# Side-chain swaps in a nanobody designed against a methionine sulfoxide reductase

The target was an alphaproteobacterial peptide-methionine (R)-S-oxide reductase, possibly a single domain of it, from an enzyme family that repairs oxidized methionine. The site consisted largely of loops, bordered by helix and strand residues.

Target sequence: MNKNLTPEQKHILHEKGTEPSGSSPLNYEKRKGDYYCVGCGTKLFESNRKYESGTGWPSFFEELPNVFETKIDNSIGSPRTEYHCKKCGGHHGHIFDDGPKPTGKRYCNNGLCLVFVAKK

Starting nanobody (VHH): DVQLQESGGGSVQAGGSLTLSCTASGLVSYIATMGWYRQAPGKERELIATILYNGRTEYKDSVQGRFIITRDNTGDNTKSTVTLQMNRLKPEDTAVYYCNTRWGPPGRETWGQGTRVTVSS

Backbone model:
């Protein structure tokens, strides 16, 4: 487990926080590469599954297999599907059904929860 | 939470112009989009103009080239104001116009009170 998390990263991972819209430099990240959990280093997403959703949070239409667990989140008065890292339990964000083909899903991730490693 | 305050609207002759304003306050750093919907009598509410977190704008075809959405970011980090300049108005633009924002955590939505626009022939 990463022992060097910032207070902001701990707030999101452990207390289900949300970063401000547009605040993550990962909103603008276009390079080929992979996205890892900042809490435990699990590889979560590949760049070819990332897309621009217009929301201001890093967005993916598909996860790697078996890397997340989900639960229903009723905190905003209607149910949302929360997802968190299976290995460390750290909160990452919410899944929506407004994403692009082929999955129709949008994984809306806090960028503070991710470490990007570029290829080549 | 995000709160919206609308202003502008009113009556105008066809060919005229009006400006609507929408000021967001509260958790404004969490705003993903701001924009306007309109609802004419007997019609469904329709999205007509949107401005995204990165400044990109999107318009419904029926208003493209006539309506201009802009965001005023001068000076005040506690508020975000969006303006809809409506030019060359037609009677079919007569509707109640609603400011809308989608904000964080993703999935939250706030509506303005609605502003009547009447365009007479």
């Amino acid at each position: 487990m990463n022992k060097n998390l910032t207070p902001e990263q701990k707030h999101i991972l452990h207390e289900k926080g949300t970063e401000p819209s547009g605040s993550s430099p990962l909103n603008y990240e276009k390079r080929k590469g992979d996205y890892y959990c900042v809490g435990c280093g699990t590889k979560l997403f590949e760049s070819n599954r990332k897309y621009e959703s217009g929301t201001g949070w890093p967005s993916f239409f598909e996860e790697l297999p078996n890397v997340f667990e989900t639960k229903i989140d009723n905190s905003i008065g209607s149910p949302r599907t929360e997802y968190h890292c299976k290995k460390c339990g750290g909160h990452h964000g919410h899944i929506f059904d407004d994403g692009p083909k082929p999955t129709g899903k949008r994984y809306c991730n806090n960028g503070l929860c991710l470490v990007f490693v570029a290829k080549k | 939470d995000v709160q919206l305050q609308e202003s502008g609207g009113g009556s105008v002759q066809a060919g005229g112009s009006l400006t609507l304003s929408c000021t967001a306050s509260g958790l404004v750093s969490y705003i993903a989009t701001m924009g306007w919907y309109r609802q004419a009598p007997g019609k469904e509410r329709e999205l007509i103009a949107t401005i995204l977190y990165n400044g990109r704008t999107e318009y419904k075809d029926s208003v493209q080239g006539r309506f201009i959405i802009t965001r005023d970011n001068t000076g005040d980090n506690t508020k975000s104001t969006v303006t809809l300049q409506m030019n060359r108005l037609k009677p079919e633009d007569t509707a109640v116009y609603y400011c809308n924002t989608r904000w964080g955590p993703p999935g939250r939505e706030t509506w303005g009170q609605g502003t009547r626009v009447t365009v007479s022939s």

Residues were numbered sequentially along each chain, without an antibody numbering scheme. All structures and binding outcomes were computed rather than measured.

In the starting model, the nanobody's CDR1 lay along target residues Thr18 to Ser21 and reached Thr55. CDR2 met the stretch from Glu52 to Gly56, and CDR3 approached Trp57, Arg80 and Phe96. Each step made one swap in the incumbent, the best design up to that point, and was compared with it.

## Step 1: Gly107Arg

The predicted effect of Gly107Arg on binding was detrimental. Gly107, in CDR3, had only grazed target Phe96, and the arginine variant could not be placed with confidence. So slight a contact explained little, although a long side chain may have crowded the loop or restricted its backbone.

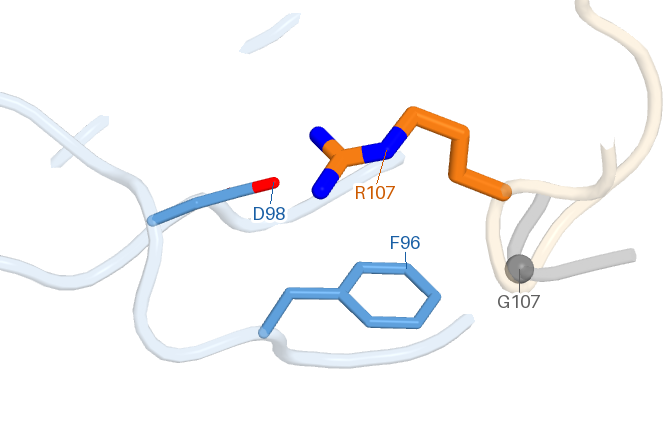
Gly107Arg near target Phe96 and Asp98, with the old side chain in gray, the new one in orange and target residues in blue. Throughout, dashed lines are the polar contacts of just the one model drawn; the text counts only contacts that most of the models share.

## Step 2: Ser29Met

Against the incumbent, Ser29Met likely lost on binding. Ser29, in CDR1, had formed a backbone-to-backbone hydrogen bond with target Ser21, and no reliable pose emerged with methionine. Methionine has the same backbone groups, so its larger, nonpolar side chain was presumably the difficulty.

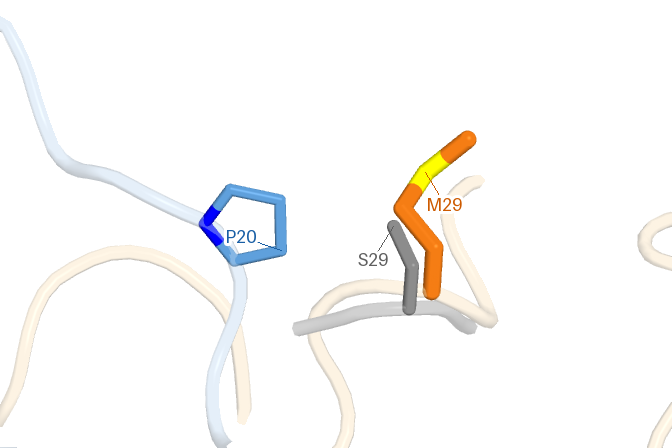
Ser29Met beside target Pro20.

## Step 3: Tyr30His

Tyr30His gave a worse predicted binder. Tyr30, in CDR1, had hydrogen-bonded to the backbone of target Thr18 and rested against Glu19 and Pro20. The histidine variant's placement was uncertain, perhaps because the shorter ring could not supply both the packing and the reach of the tyrosine hydroxyl.

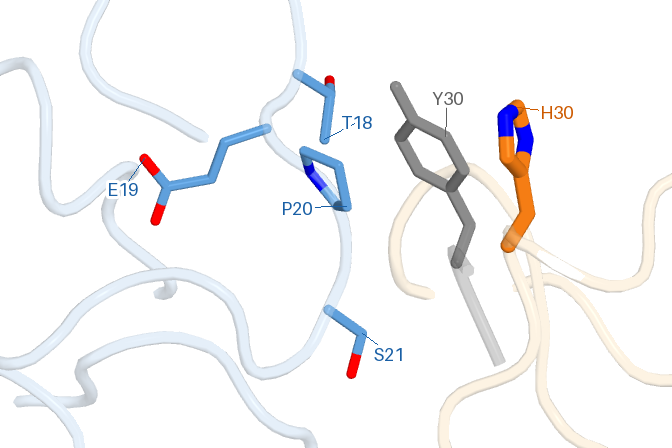
Tyr30His with target Thr18, Glu19, Pro20 and Ser21.

## Step 4: Ile31Pro

The computed effect of Ile31Pro on binding was strongly detrimental. The backbone of Ile31, in CDR1, had hydrogen-bonded to target Ser21, whereas the variant had no dependable binding geometry. Proline lacks an amide hydrogen and constrains the chain, either of which could have disrupted this pairing.

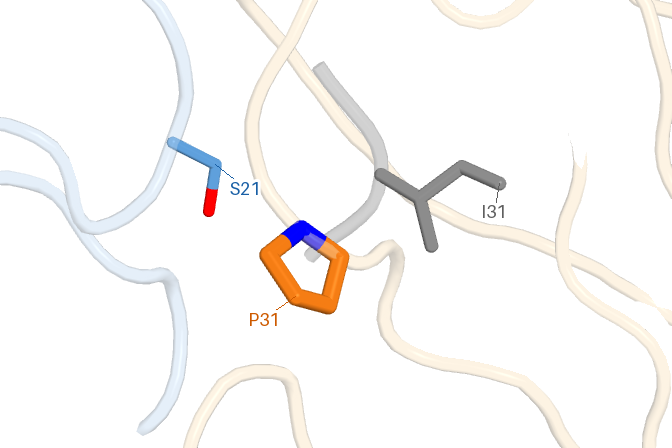
Ile31Pro near target Ser21, with the variant laid onto the earlier design's pose.

## Step 5: Gly104Ala

Gly104Ala was predicted to bind less well than the incumbent. Gly104, in CDR3, had made only marginal contact with target Trp57, and the alanine variant was not docked convincingly. The position may have lacked room for even a methyl group, or required a backbone shape that favors glycine.

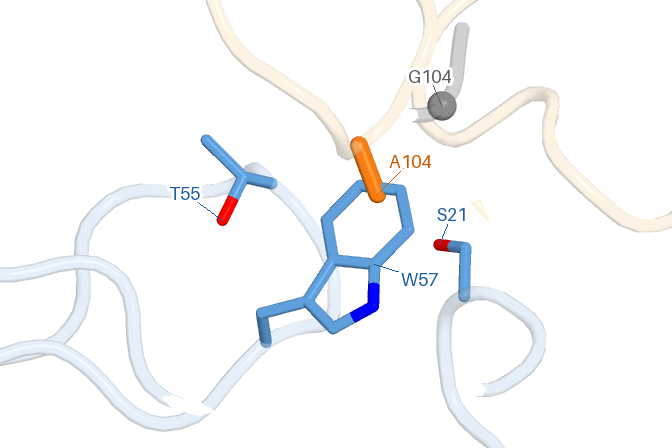
Gly104Ala near target Ser21, Thr55 and Trp57, with the variant laid onto the earlier design's pose.

## Step 6: Tyr53Asp

Tyr53Asp yielded a far worse binder in the predictions. Tyr53, in CDR2, had nestled against target Gly22, Tyr28, Glu52, Gly54, Thr55 and Gly56 and hydrogen-bonded to Glu52. No trustworthy pose was found with aspartate. Glycines leave backbone exposed for a flat ring to cover, and aspartate probably forfeited that packing while bringing a negative charge near Glu52.

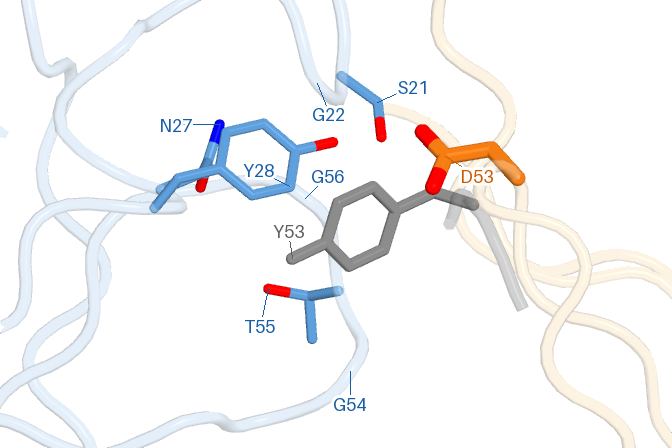
Tyr53Asp among target Ser21, Gly22, Asn27, Tyr28 and Gly54 to Gly56, with the variant laid onto the earlier design's pose.

## Step 7: Ala32Ser

The modelled effect of Ala32Ser on binding was strongly favorable. Ala32, in CDR1, had packed against target Thr55. Serine kept that contact and added a hydrogen bond to the Thr55 backbone, suggesting that its hydroxyl satisfied a polar group at little cost in bulk. This variant became the incumbent.

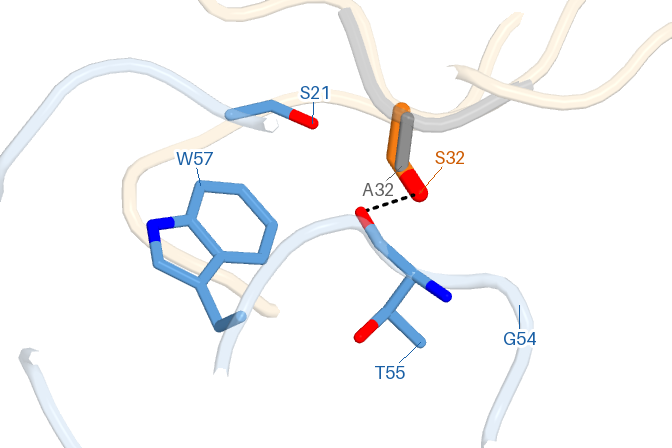
Ala32Ser with target Ser21, Gly54, Thr55 and Trp57.

## Step 8: Asn54Tyr

Against the new incumbent, Asn54Tyr likely lost on binding by a wide margin. Asn54, in CDR2, had just brushed target Tyr28, and the variant's position on the target was unresolved. The contacts did not explain the loss, though the ring may have been too bulky next to binder Tyr53.

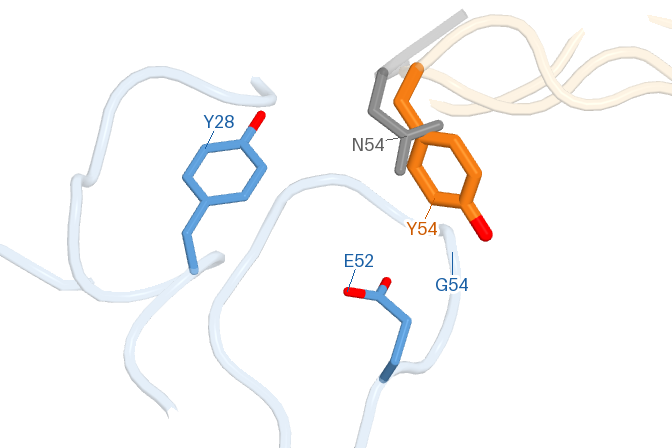
Asn54Tyr near target Tyr28, Glu52 and Gly54.

## Step 9: Tyr53Pro

Tyr53Pro produced a much worse predicted binder. The tyrosine had retained its packing and its hydrogen bond to target Glu52, and by now also touched Asn27. Proline, like aspartate, left the pose uncertain. Since a neutral and a charged replacement both fared badly, loss of the phenol ring was the simplest shared explanation.

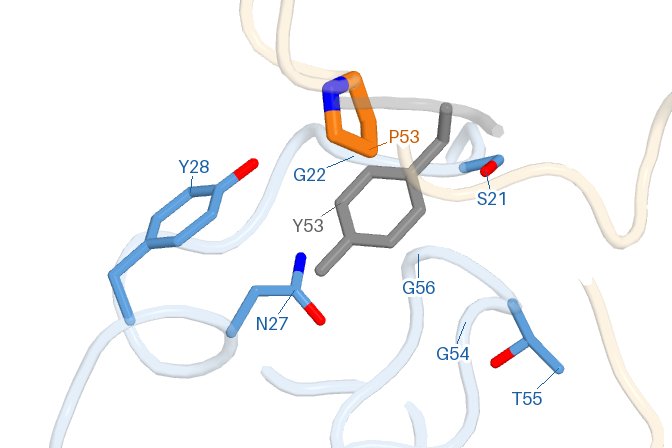
Tyr53Pro among target Ser21, Gly22, Asn27, Tyr28 and Gly54 to Gly56.

## Step 10: Pro106Asp

The predicted effect of Pro106Asp on binding was favorable. Pro106, in CDR3, had lain against target Trp57, Phe96 and Cys108, with a backbone hydrogen bond to Arg80. Aspartate kept the Phe96 contact and formed a salt bridge with Arg80.

Elsewhere, binder Tyr30 and Pro105 gained packing against target Trp57 and binder Asn54 settled against target Tyr28, while binder Arg108 lost contact with target Ile76. The benefit could therefore have come from the charge pair, the rearrangement or both. The variant, carrying Ala32Ser/Pro106Asp, became the incumbent.

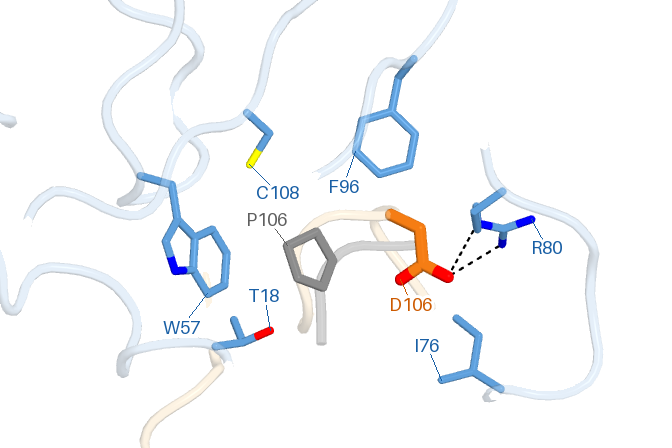
Pro106Asp with target Thr18, Trp57, Ile76, Arg80, Phe96 and Cys108.

## Step 11: Asp106Gly

Against the incumbent, Asp106Gly likely tied on binding. Glycine gave up the salt bridge to target Arg80 and only skimmed target Phe96 and Arg106. The charge pair thus appeared dispensable, and the previous gain may have owed more to removing proline and letting CDR3 resettle. Aspartate was retained.

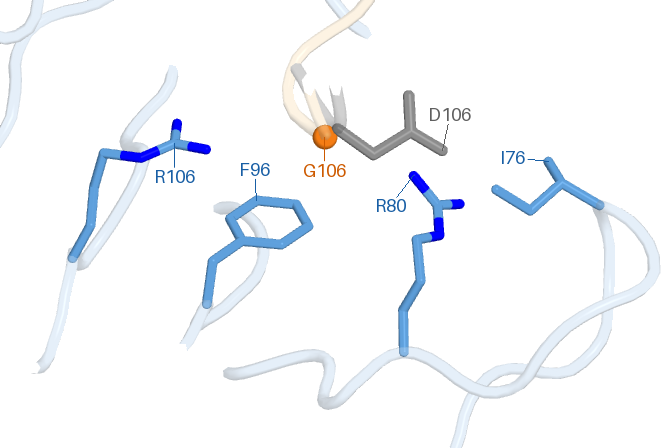
Asp106Gly with target Ile76, Arg80, Phe96 and Arg106.

## Step 12: Tyr30Leu

Tyr30Leu made a poorer binder in the model. In the incumbent, Tyr30 had packed against target Thr18, Pro20 and Trp57 and hydrogen-bonded to the Thr18 backbone. Leucine preserved only the Trp57 contact, implying that hydrophobic bulk could not substitute for a long ring with a polar tip.

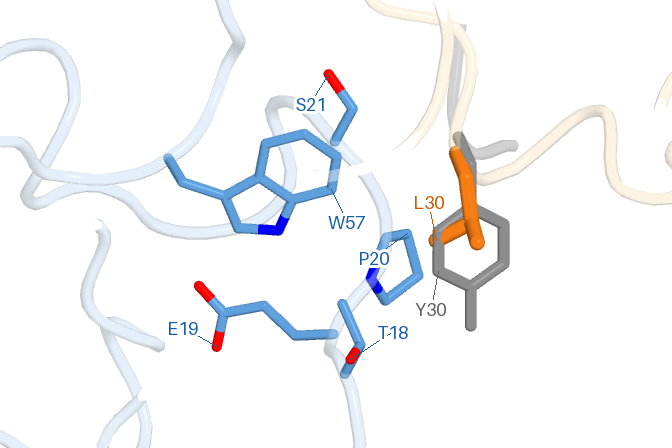
Tyr30Leu with target Thr18 to Ser21 and Trp57.

## Step 13: Tyr30Thr

The computed effect of Tyr30Thr on binding was severely detrimental. Threonine lost the tyrosine's packing and its bond to target Thr18, making only faint contact with Ser21 and Trp57. The hydrogen bond from binder Ser32 to target Thr55 also disappeared. A hydroxyl on a short side chain seemed insufficient, and the tyrosine may have helped hold the rest of CDR1 in place.

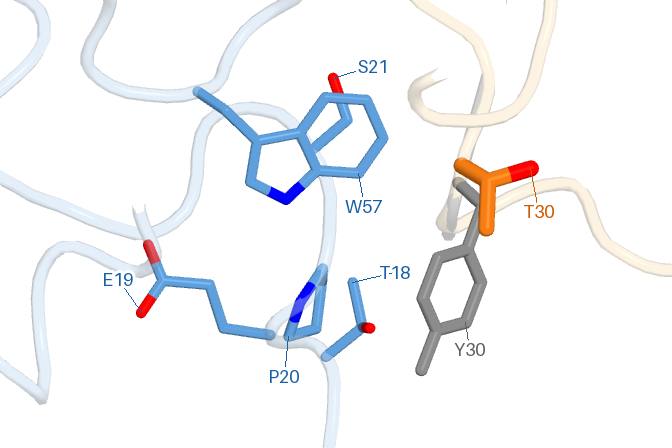
Tyr30Thr with target Thr18 to Ser21 and Trp57.

## Step 14: Pro105Tyr

Pro105Tyr was expected to bind far less well than the incumbent. Pro105, in CDR3, had sat against target Trp57 and Phe96, with a backbone hydrogen bond to target Arg106. Tyrosine lost that bond but kept the packing, extended it to target Thr18, His94 and Cys108, and hydrogen-bonded to His94. These broader contacts did not account for the outcome; proline's rigidity or the backbone bond may have mattered more.

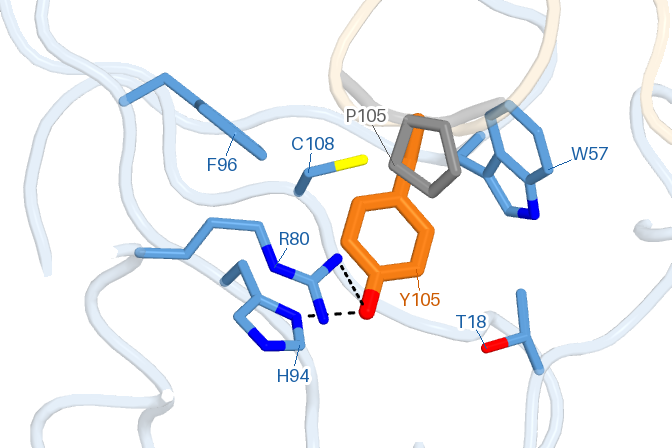
Pro105Tyr with target Thr18, Trp57, Arg80, His94, Phe96 and Cys108.

## Step 15: Gly104Leu

Gly104Leu gave a far worse predicted binder. Glycine had still been in only glancing contact with target Trp57, and the leucine variant could not be positioned reliably. Together with the milder loss for alanine, made on an earlier incumbent, this suggested a tight spot where larger side chains cost more.

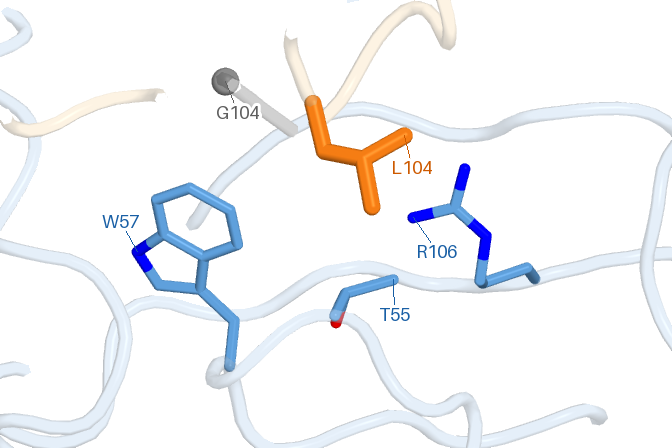
Gly104Leu near target Thr55, Trp57 and Arg106.

## Step 16: Ser32Asn

The modelled effect of Ser32Asn on binding was strongly detrimental. Asparagine still touched target Thr55 but lacked serine's hydrogen bond to its backbone, and the backbone bond from binder Ile31 to target Ser21 was lost too. Polarity alone appeared inadequate, and the larger amide may have nudged CDR1 out of register.

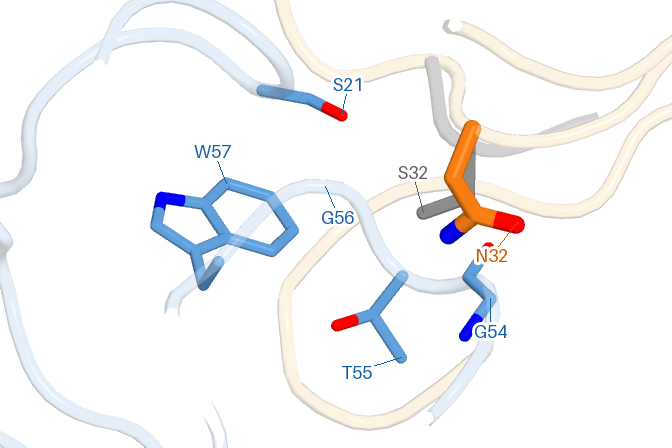
Ser32Asn with target Ser21 and Gly54 to Trp57.

## The final design and the target's preferences

The best design carried Ala32Ser/Pro106Asp. It was predicted to bind far better than the starting nanobody, although confidence in its modelled interface was only moderate.

Final sequence: DVQLQESGGGSVQAGGSLTLSCTASGLVSYISTMGWYRQAPGKERELIATILYNGRTEYKDSVQGRFIITRDNTGDNTKSTVTLQMNRLKPEDTAVYYCNTRWGPDGRETWGQGTRVTVSS

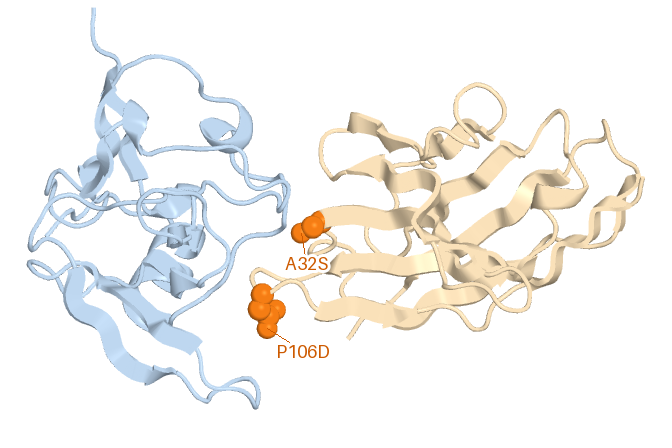
The whole final complex, with the target in pale blue, the binder in pale orange and the side chains that differ from the start as orange spheres.

In CDR1, the predictions favored a close fit to the target's backbone. Binder Ser29 and Ile31 paired with target Ser21, and Tyr30 supplied a ring spanning target Pro20 and Trp57 with a hydroxyl reaching Thr18. Position 32 was best served by serine, small enough to fit and able to bond to the backbone of target Thr55.

In CDR2, they favored tyrosine at position 53, covering the glycine-rich surface and bonding to target Glu52, with the modestly sized Asn54 against target Tyr28. In CDR3, they favored glycine at 104 and 107 and proline at 105, the last lying against target Trp57 and Phe96. Position 106 did comparably with aspartate or glycine, so a charged partner for target Arg80 appeared optional.

The predictions disfavored shorter replacements for either interface tyrosine, proline at binder positions 31, 53 and 106, and the bulkier side chains tried at 29, 54, 104, 105 and 107, as well as asparagine at 32. Overall, they favored well-placed hydrogen bonds and snug aromatic packing over simply enlarging side chains to touch more of the target.